The target is an L,D-TPase catalytic domain-containing protein from Alphaproteobacteria, possibly a single domain of it.

Target sequence: MVNLVLTSPTTLMFGTKEYPCATGLGGIKEAKVEGDKATPAGIFGLRYIFYRPDKVETAPSNRLSCRQLTKNDGWCDDPKDPRYNNHIRLPYHARHEKLWREEDDVYDIIVVTTHNSMPVIPNNGSAIFLHVARENYVPTEGCIALSKPDLLEILKGVVPSTQLIVPKL

Starting nanobody, numbered sequentially rather than by an antibody scheme: EVQLVESGGGLVQPGGSLRLSCAASGGISSSDVMGWFRQAPGKEREFVAAIDWGGGPTAYADSVKGRFTISADNSKNTAYLQMNSLKPEDTAVYYCAKFSFQKDFDWGQGTLVTVSS

The predicted pose of the binder on its target:
Amino acid sequence: MVNLVLTSPTTLMFGTKEYPCATGLGGIKEAKVEGDKATPAGIFGLRYIFYRPDKVETAPSNRLSCRQLTKNDGWCDDPKDPRYNNHIRLPYHARHEKLWREEDDVYDIIVVTTHNSMPVIPNNGSAIFLHVARENYVPTEGCIALSKPDLLEILKGVVPSTQLIVPKL
Amino acid sequence: EVQLVESGGGLVQPGGSLRLSCAASGGISSSDVMGWFRQAPGKEREFVAAIDWGGGPTAYADSVKGRFTISADNSKNTAYLQMNSLKPEDTAVYYCAKFSFQKDFDWGQGTLVTVSS
């Protein structure tokens, strides 16, 4: 079994291979709170994948569940809402992100993790994904971001039991 | 629209120090991030440092951590990059940028830093 291990704020290992990445502007924190821009330390599973069918030719994995994004897909980030840190359909009444982005490629591929799920704890953070990095690997708001080619390569190798391991650094 | 003007670049010997300034004309909101990037000849622009404008965290590229310090003076709408223990590999055009995680960047014009004996 091969896991994803964040070995520095800028390096993600999968097996023996190192990949450049970006992490949260707030550094690595065990006790993440909504809006602190930190990447949570811990051990997380990979739940399922969203992808842009107009930008990614085939499903990124044949082992994890893959869903095509639509313009009506969102993610709730309102700590007061019952659907906090869950997928939602647009239009939606509470604060949320739109997952279909028109200005950049960062959500061309989204890997949903188990961070702050089952149960979801209000204000403990939301939308901690693996996704596509911005040019120059600028820091994220807490997600771990990789180039699209690297993320696609990784997703060919992951299985449902693959863990994302984020040590305190 | 915001305009970003960098200053403070120049020629310095290895081991020396420089302080770069980035003055913004226009609004920077508490949700914005100010950052420094650099581009050496023949290389891609790379991230150097960032500071959350709302009083939150800073971040640094590994290559500059411990040597460079980003700071802000919100009253002057200005970000600073203190560069210590400069090396020849720090030679580059340094760009200030304003960005949010949901939008594209606003870039300054750049200021040249040359580290050479």

All structures and outcomes here come from computational prediction, with nothing measured in a laboratory.

Trial 1 changes the binder's CDR2 with Asp52Ala and Pro57Met. Asp52 forms a salt bridge with target Lys37, while Pro57 rests against target Leu25 and Gly26. The pair is predicted to impair binding, and the variant has no reliable placement. Losing the charge partner of Lys37 is a plausible cause, though the methionine may contribute.

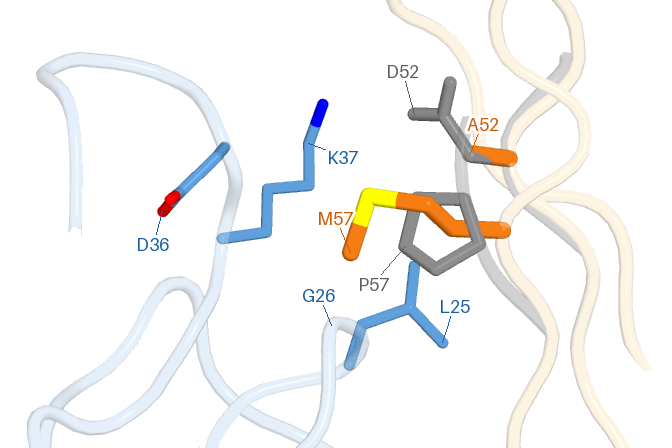
Asp52Ala and Pro57Met near target Leu25, Gly26 and Lys37, with old side chains gray, new ones orange and target residues blue. Only one of the repeated predictions is pictured each time, with dashes for its possible hydrogen bonds; the description keeps to bonds found in a majority of the models.

Trial 2 makes Phe101Tyr and Phe105Asp in the starting design's CDR3. Phe101 nestles among target Leu25, Lys37, Thr140 and Glu141, its backbone hydrogen-bonding to target Arg101 and Arg134. Phe105 covers target Val138. Predicted binding is impaired, and no dependable complex emerges. Both changes add polarity where a nonpolar ring sat, and either could be responsible.

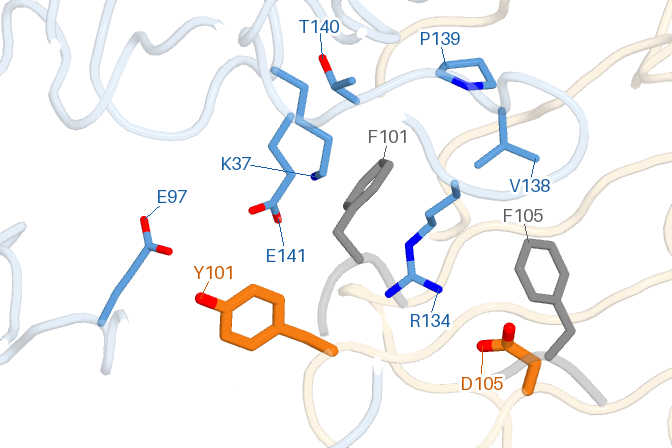
Phe101Tyr and Phe105Asp with target Lys37, Val138, Thr140 and Glu141.

Trial 3 combines Phe101Tyr with Phe105Tyr, adding a hydroxyl to both the ring beside target Thr140 and the ring on Val138. This too is predicted to impair binding. The placement is uncertain, suggesting that aromatic character alone is not enough at one or both sites.

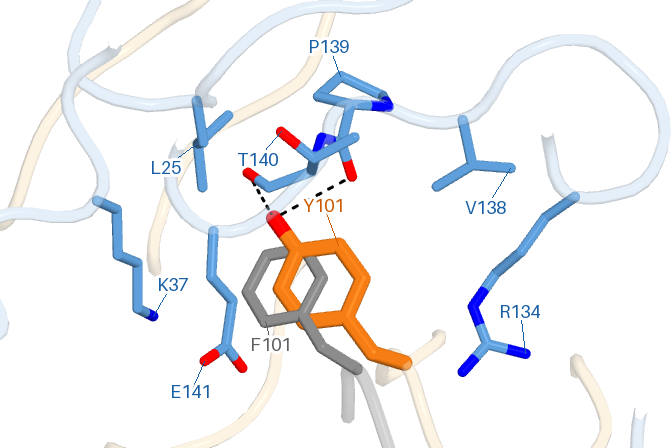
Phe101Tyr among target Leu25, Lys37, Thr140 and Glu141.

Trial 4 makes only Phe105Ser, removing the ring that lies on target Val138. The model predicts impaired binding and cannot place the binder with confidence. Serine is probably too small and polar to cover the valine.

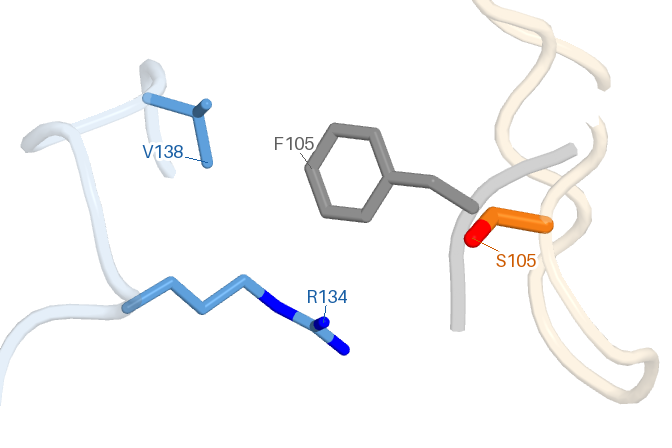
Phe105Ser beside target Arg134 and Val138.

Trial 5 pairs Pro57Arg, at the contact with target Leu25 and Gly26, with Phe105Pro, at the contact with Val138. The changes are predicted to impair binding, leaving the docking unresolved. Arginine could bring a positive charge near target Lys37, while proline gives up the aromatic surface and constrains the backbone. Their effects cannot be separated.

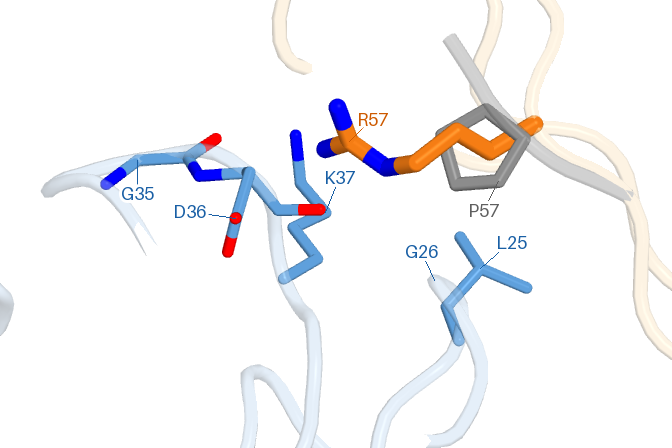
Pro57Arg near target Leu25, Gly26 and Lys37.

Trial 6 introduces Val33Trp in CDR1 along with Phe105Glu. The old side chains touch target Leu25 and Val138, respectively. Binding is predicted to be impaired, with no trustworthy arrangement found. Tryptophan may be too bulky, and a carboxylate is an unlikely partner for valine.

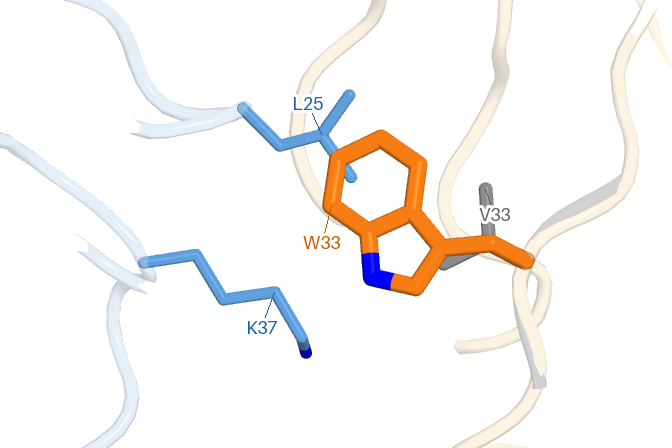
Val33Trp next to target Leu25 and Lys37.

Trial 7 makes Phe101Tyr alone, at the ring surrounded by target Leu25, Lys37, Thr140 and Glu141. The single change is predicted to impair binding and yields no settled complex. The site may lack room or a hydrogen-bond partner for the hydroxyl. This change could by itself explain trials 2 and 3, so they reveal little about position 105.

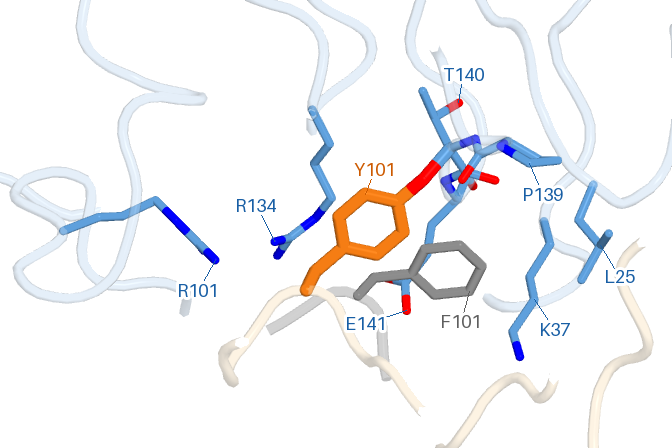
Phe101Tyr with target Leu25, Lys37, Arg134, Thr140 and Glu141.

Trial 8, still from the starting design, makes Gln102Arg and Asp104Pro in CDR3. Gln102 only grazes target Arg101, Glu103, Arg134 and Glu141, and the binder's Asp104 brushes target Glu103 and Arg134. The pair is predicted to improve binding, and this variant becomes the working design. Arg102 forms a salt bridge with target Asp77, Pro104 lies against target Glu103, and Phe105 gains contact with Arg134. The new charge pair, removal of an acid near Glu103 and a stiffer loop could all help.

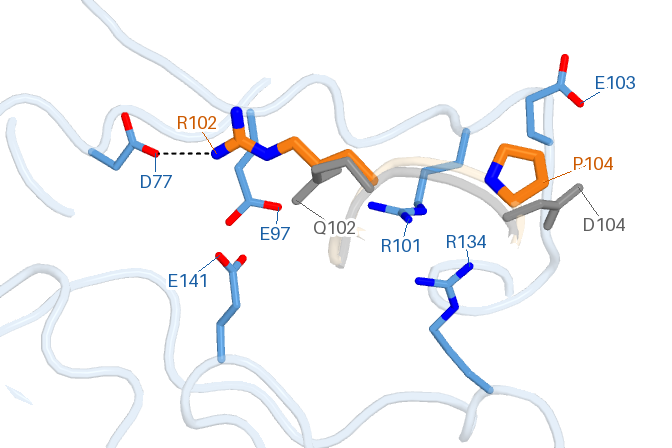
Gln102Arg and Asp104Pro with target Asp77, Glu97, Glu103 and Arg134.

Trial 9 adds Phe99Tyr and Lys103Ser in CDR3. Phe99 contacts target Val138, and the backbone of Lys103 hydrogen-bonds to target Arg134. Predicted binding improves, and both changes are kept. Tyr99 and Ser103 preserve those contacts, while Arg102 now lies against target Glu97 and forms a salt bridge with it, despite approaching the like-charged target Arg101. Removing a lysine near Arg134 may ease repulsion, but neither change is tested alone.

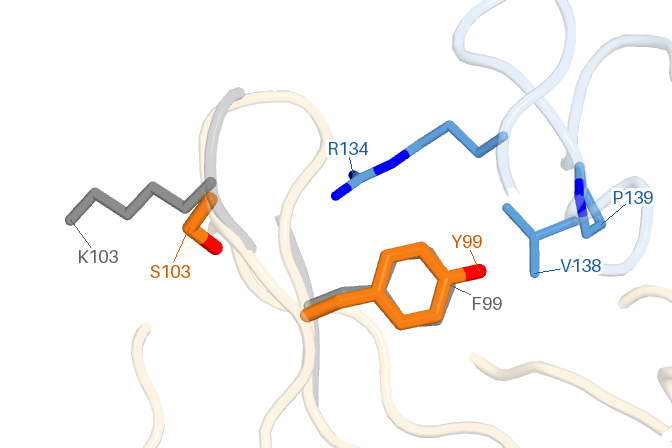
Phe99Tyr and Lys103Ser near target Arg134, Val138 and Pro139.

Trial 10 makes Met34Ile in CDR1 and Ser100Thr in CDR3. Met34 has no lasting target contact, and Ser100 hydrogen-bonds through its backbone to target Arg134. Together they are predicted to improve binding and join the working design. Ile34 stays off the target, Thr100 keeps the hydrogen bond, and Arg102 loses some packing against target Glu97. The contacts do not explain the gain, though beta-branched side chains might steady the loops.

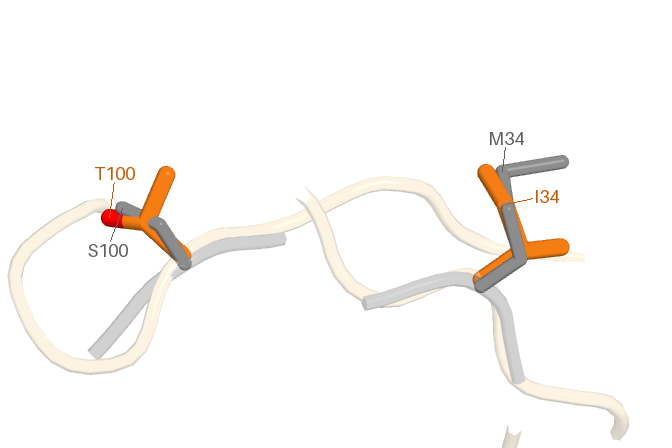
Met34Ile and Ser100Thr, with no target residue near enough to draw.

Trial 11 brings Val33Leu and Pro57Ile. Both old residues touch target Leu25, and Pro57 also meets Gly26. The model predicts improved binding, so both are carried forward. Leu33 and Ile57 each contact Leu25, although the Gly26 contact goes and Asp52 no longer packs against target Lys37. Somewhat larger aliphatic side chains may enclose the leucine better.

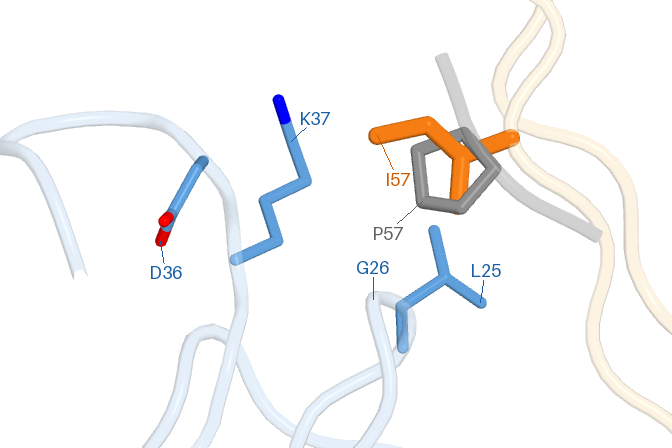
Pro57Ile beside target Leu25, Gly26 and Lys37.

Trial 12 makes Leu33Asn and, in CDR2, Ala59Val, replacing two residues that press on target Leu25. This is predicted to impair binding severely, and the binder's position becomes uncertain. Asparagine puts a polar amide at a hydrophobic contact, and valine may crowd a space that suits alanine.

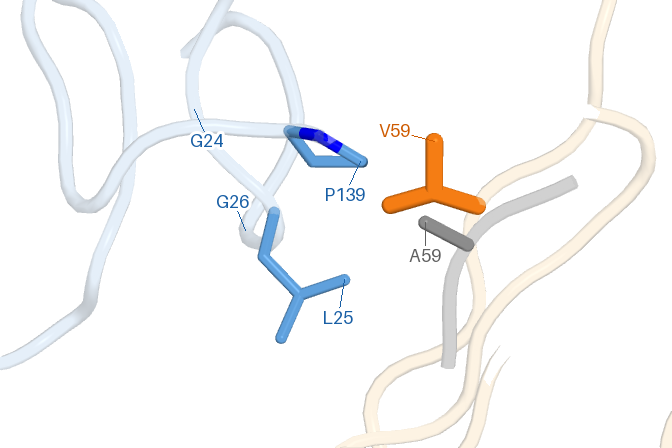
Ala59Val near target Gly24, Leu25, Gly26 and Pro139.

Trial 13 makes Tyr99Gln and Arg102Ser. In the working design, Tyr99 only lightly touches target Arg134 and Val138, while Arg102 rests on target Glu97 and pairs with its charge, close to target Arg101. Predicted binding is greatly impaired. The binder docks differently, with Gln99 hydrogen-bonding to target Asn86 and Ser102 skimming target Arg83 and His87. Losing the salt bridge, the aromatic ring or both probably undermines the earlier arrangement.

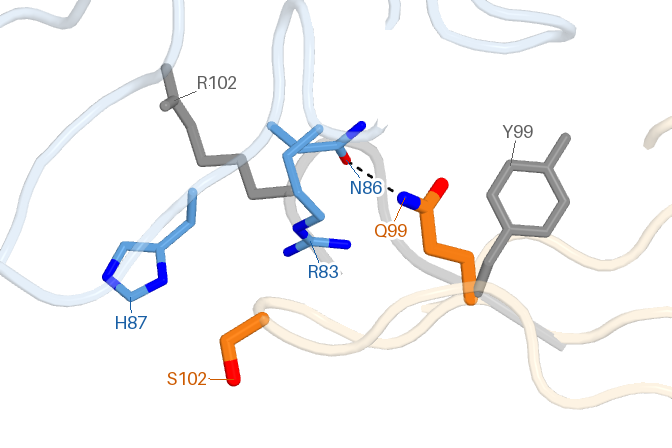
Tyr99Gln and Arg102Ser with target Arg83, Asn86 and His87, the earlier binder superposed on the variant.

Trial 14 introduces Tyr99Pro and Pro104Gln. Tyr99 sits at the edge of target Arg134 and Val138, and Pro104 leans on target Glu103. The changes are predicted to impair binding sharply, with no credible complex. Adding one proline and removing another may distort the CDR3 backbone that hydrogen-bonds to Arg134.

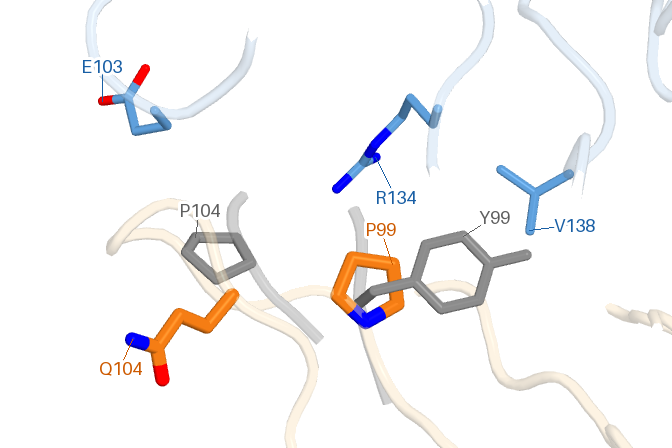
Tyr99Pro and Pro104Gln near target Glu103, Arg134 and Val138.

Trial 15 combines Ala59Ser with Phe101Leu. Ala59 touches target Leu25, and Phe101 sits among target Leu25, Lys37, Thr140 and Glu141, with backbone bonds to Arg101 and Arg134. The model predicts heavily impaired binding and finds no reliable placement. Leucine may underfill a site that seems to fit phenylalanine closely, though the new hydroxyl beside Leu25 could share the blame.

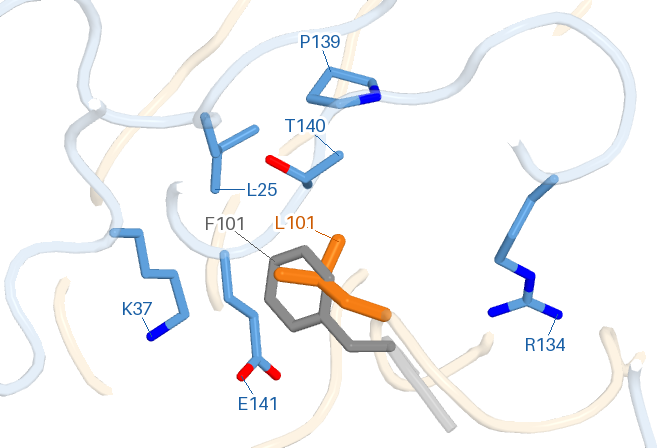
Phe101Leu among target Leu25, Lys37, Thr140 and Glu141.

Trial 16 makes Gly55Asp in CDR2, where the glycine has no persistent contact with the target. The change is predicted to improve binding and is kept. Asp55 forms a salt bridge with target Lys37, and Arg102 gains packing against target Arg101. Giving Lys37 a second acidic partner alongside Asp52 is the likely reason.

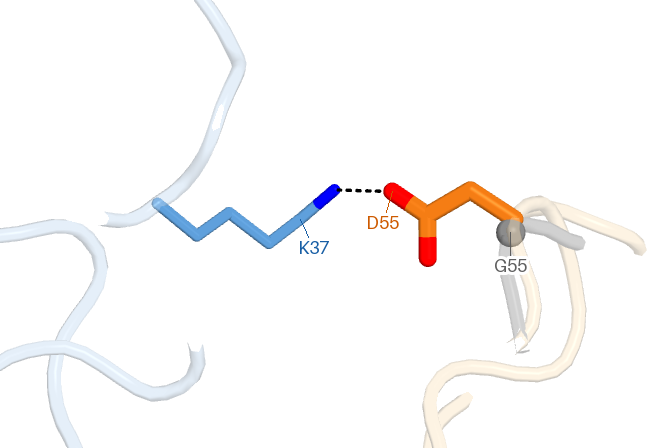
Gly55Asp beside target Lys37.

This last working design is the best overall, with a confidently modelled interface and predicted binding far better than at the start. It carries Val33Leu, Met34Ile, Gly55Asp, Pro57Ile, Phe99Tyr, Ser100Thr, Gln102Arg, Lys103Ser and Asp104Pro.

Final sequence: EVQLVESGGGLVQPGGSLRLSCAASGGISSSDLIGWFRQAPGKEREFVAAIDWGDGITAYADSVKGRFTISADNSKNTAYLQMNSLKPEDTAVYYCAKYTFRSPFDWGQGTLVTVSS

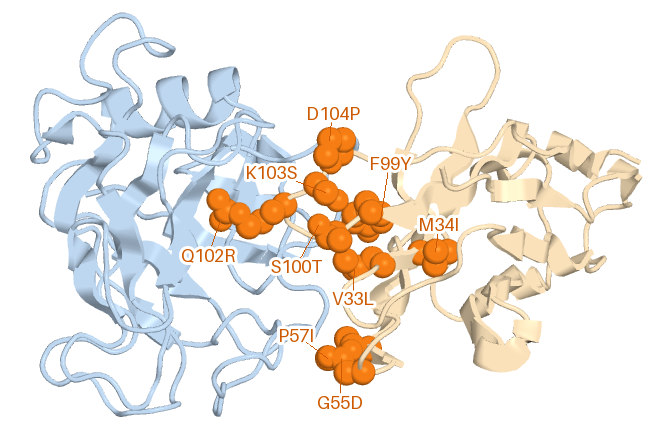
The final complex, with the target pale blue, the binder pale orange and side chains that differ from the start as orange spheres.

The predictions favor a binder that covers the target's nonpolar loop residues and pairs with the charges around them. Target Leu25 suits medium aliphatic side chains at binder positions 33 and 57, with a small alanine at 59. Target Lys37 suits acids at 52 and 55, and target Glu97 suits arginine at 102. Phenylalanine is favored at 101, against target Lys37, Thr140 and Glu141, and at 105, over target Arg134, Glu135 and Val138. The binder's backbone at 100, 101 and 103 holds Arg134, so CDR3 shape probably matters, and the best design has an aromatic residue at 99 and proline at 104. In the framework, never varied here, Phe37 and Phe47 cover target Asn136, Val138 and Pro139, while the Arg45 backbone bonds to Asn136.

The clearest changes to avoid are tyrosine at 101 and serine at 105, each predicted to impair binding on its own. On weaker evidence from paired changes, the predictions also disfavor very bulky or polar residues around target Leu25, leucine at 101, relocating the CDR3 proline, and removing the charge at 52 or 102.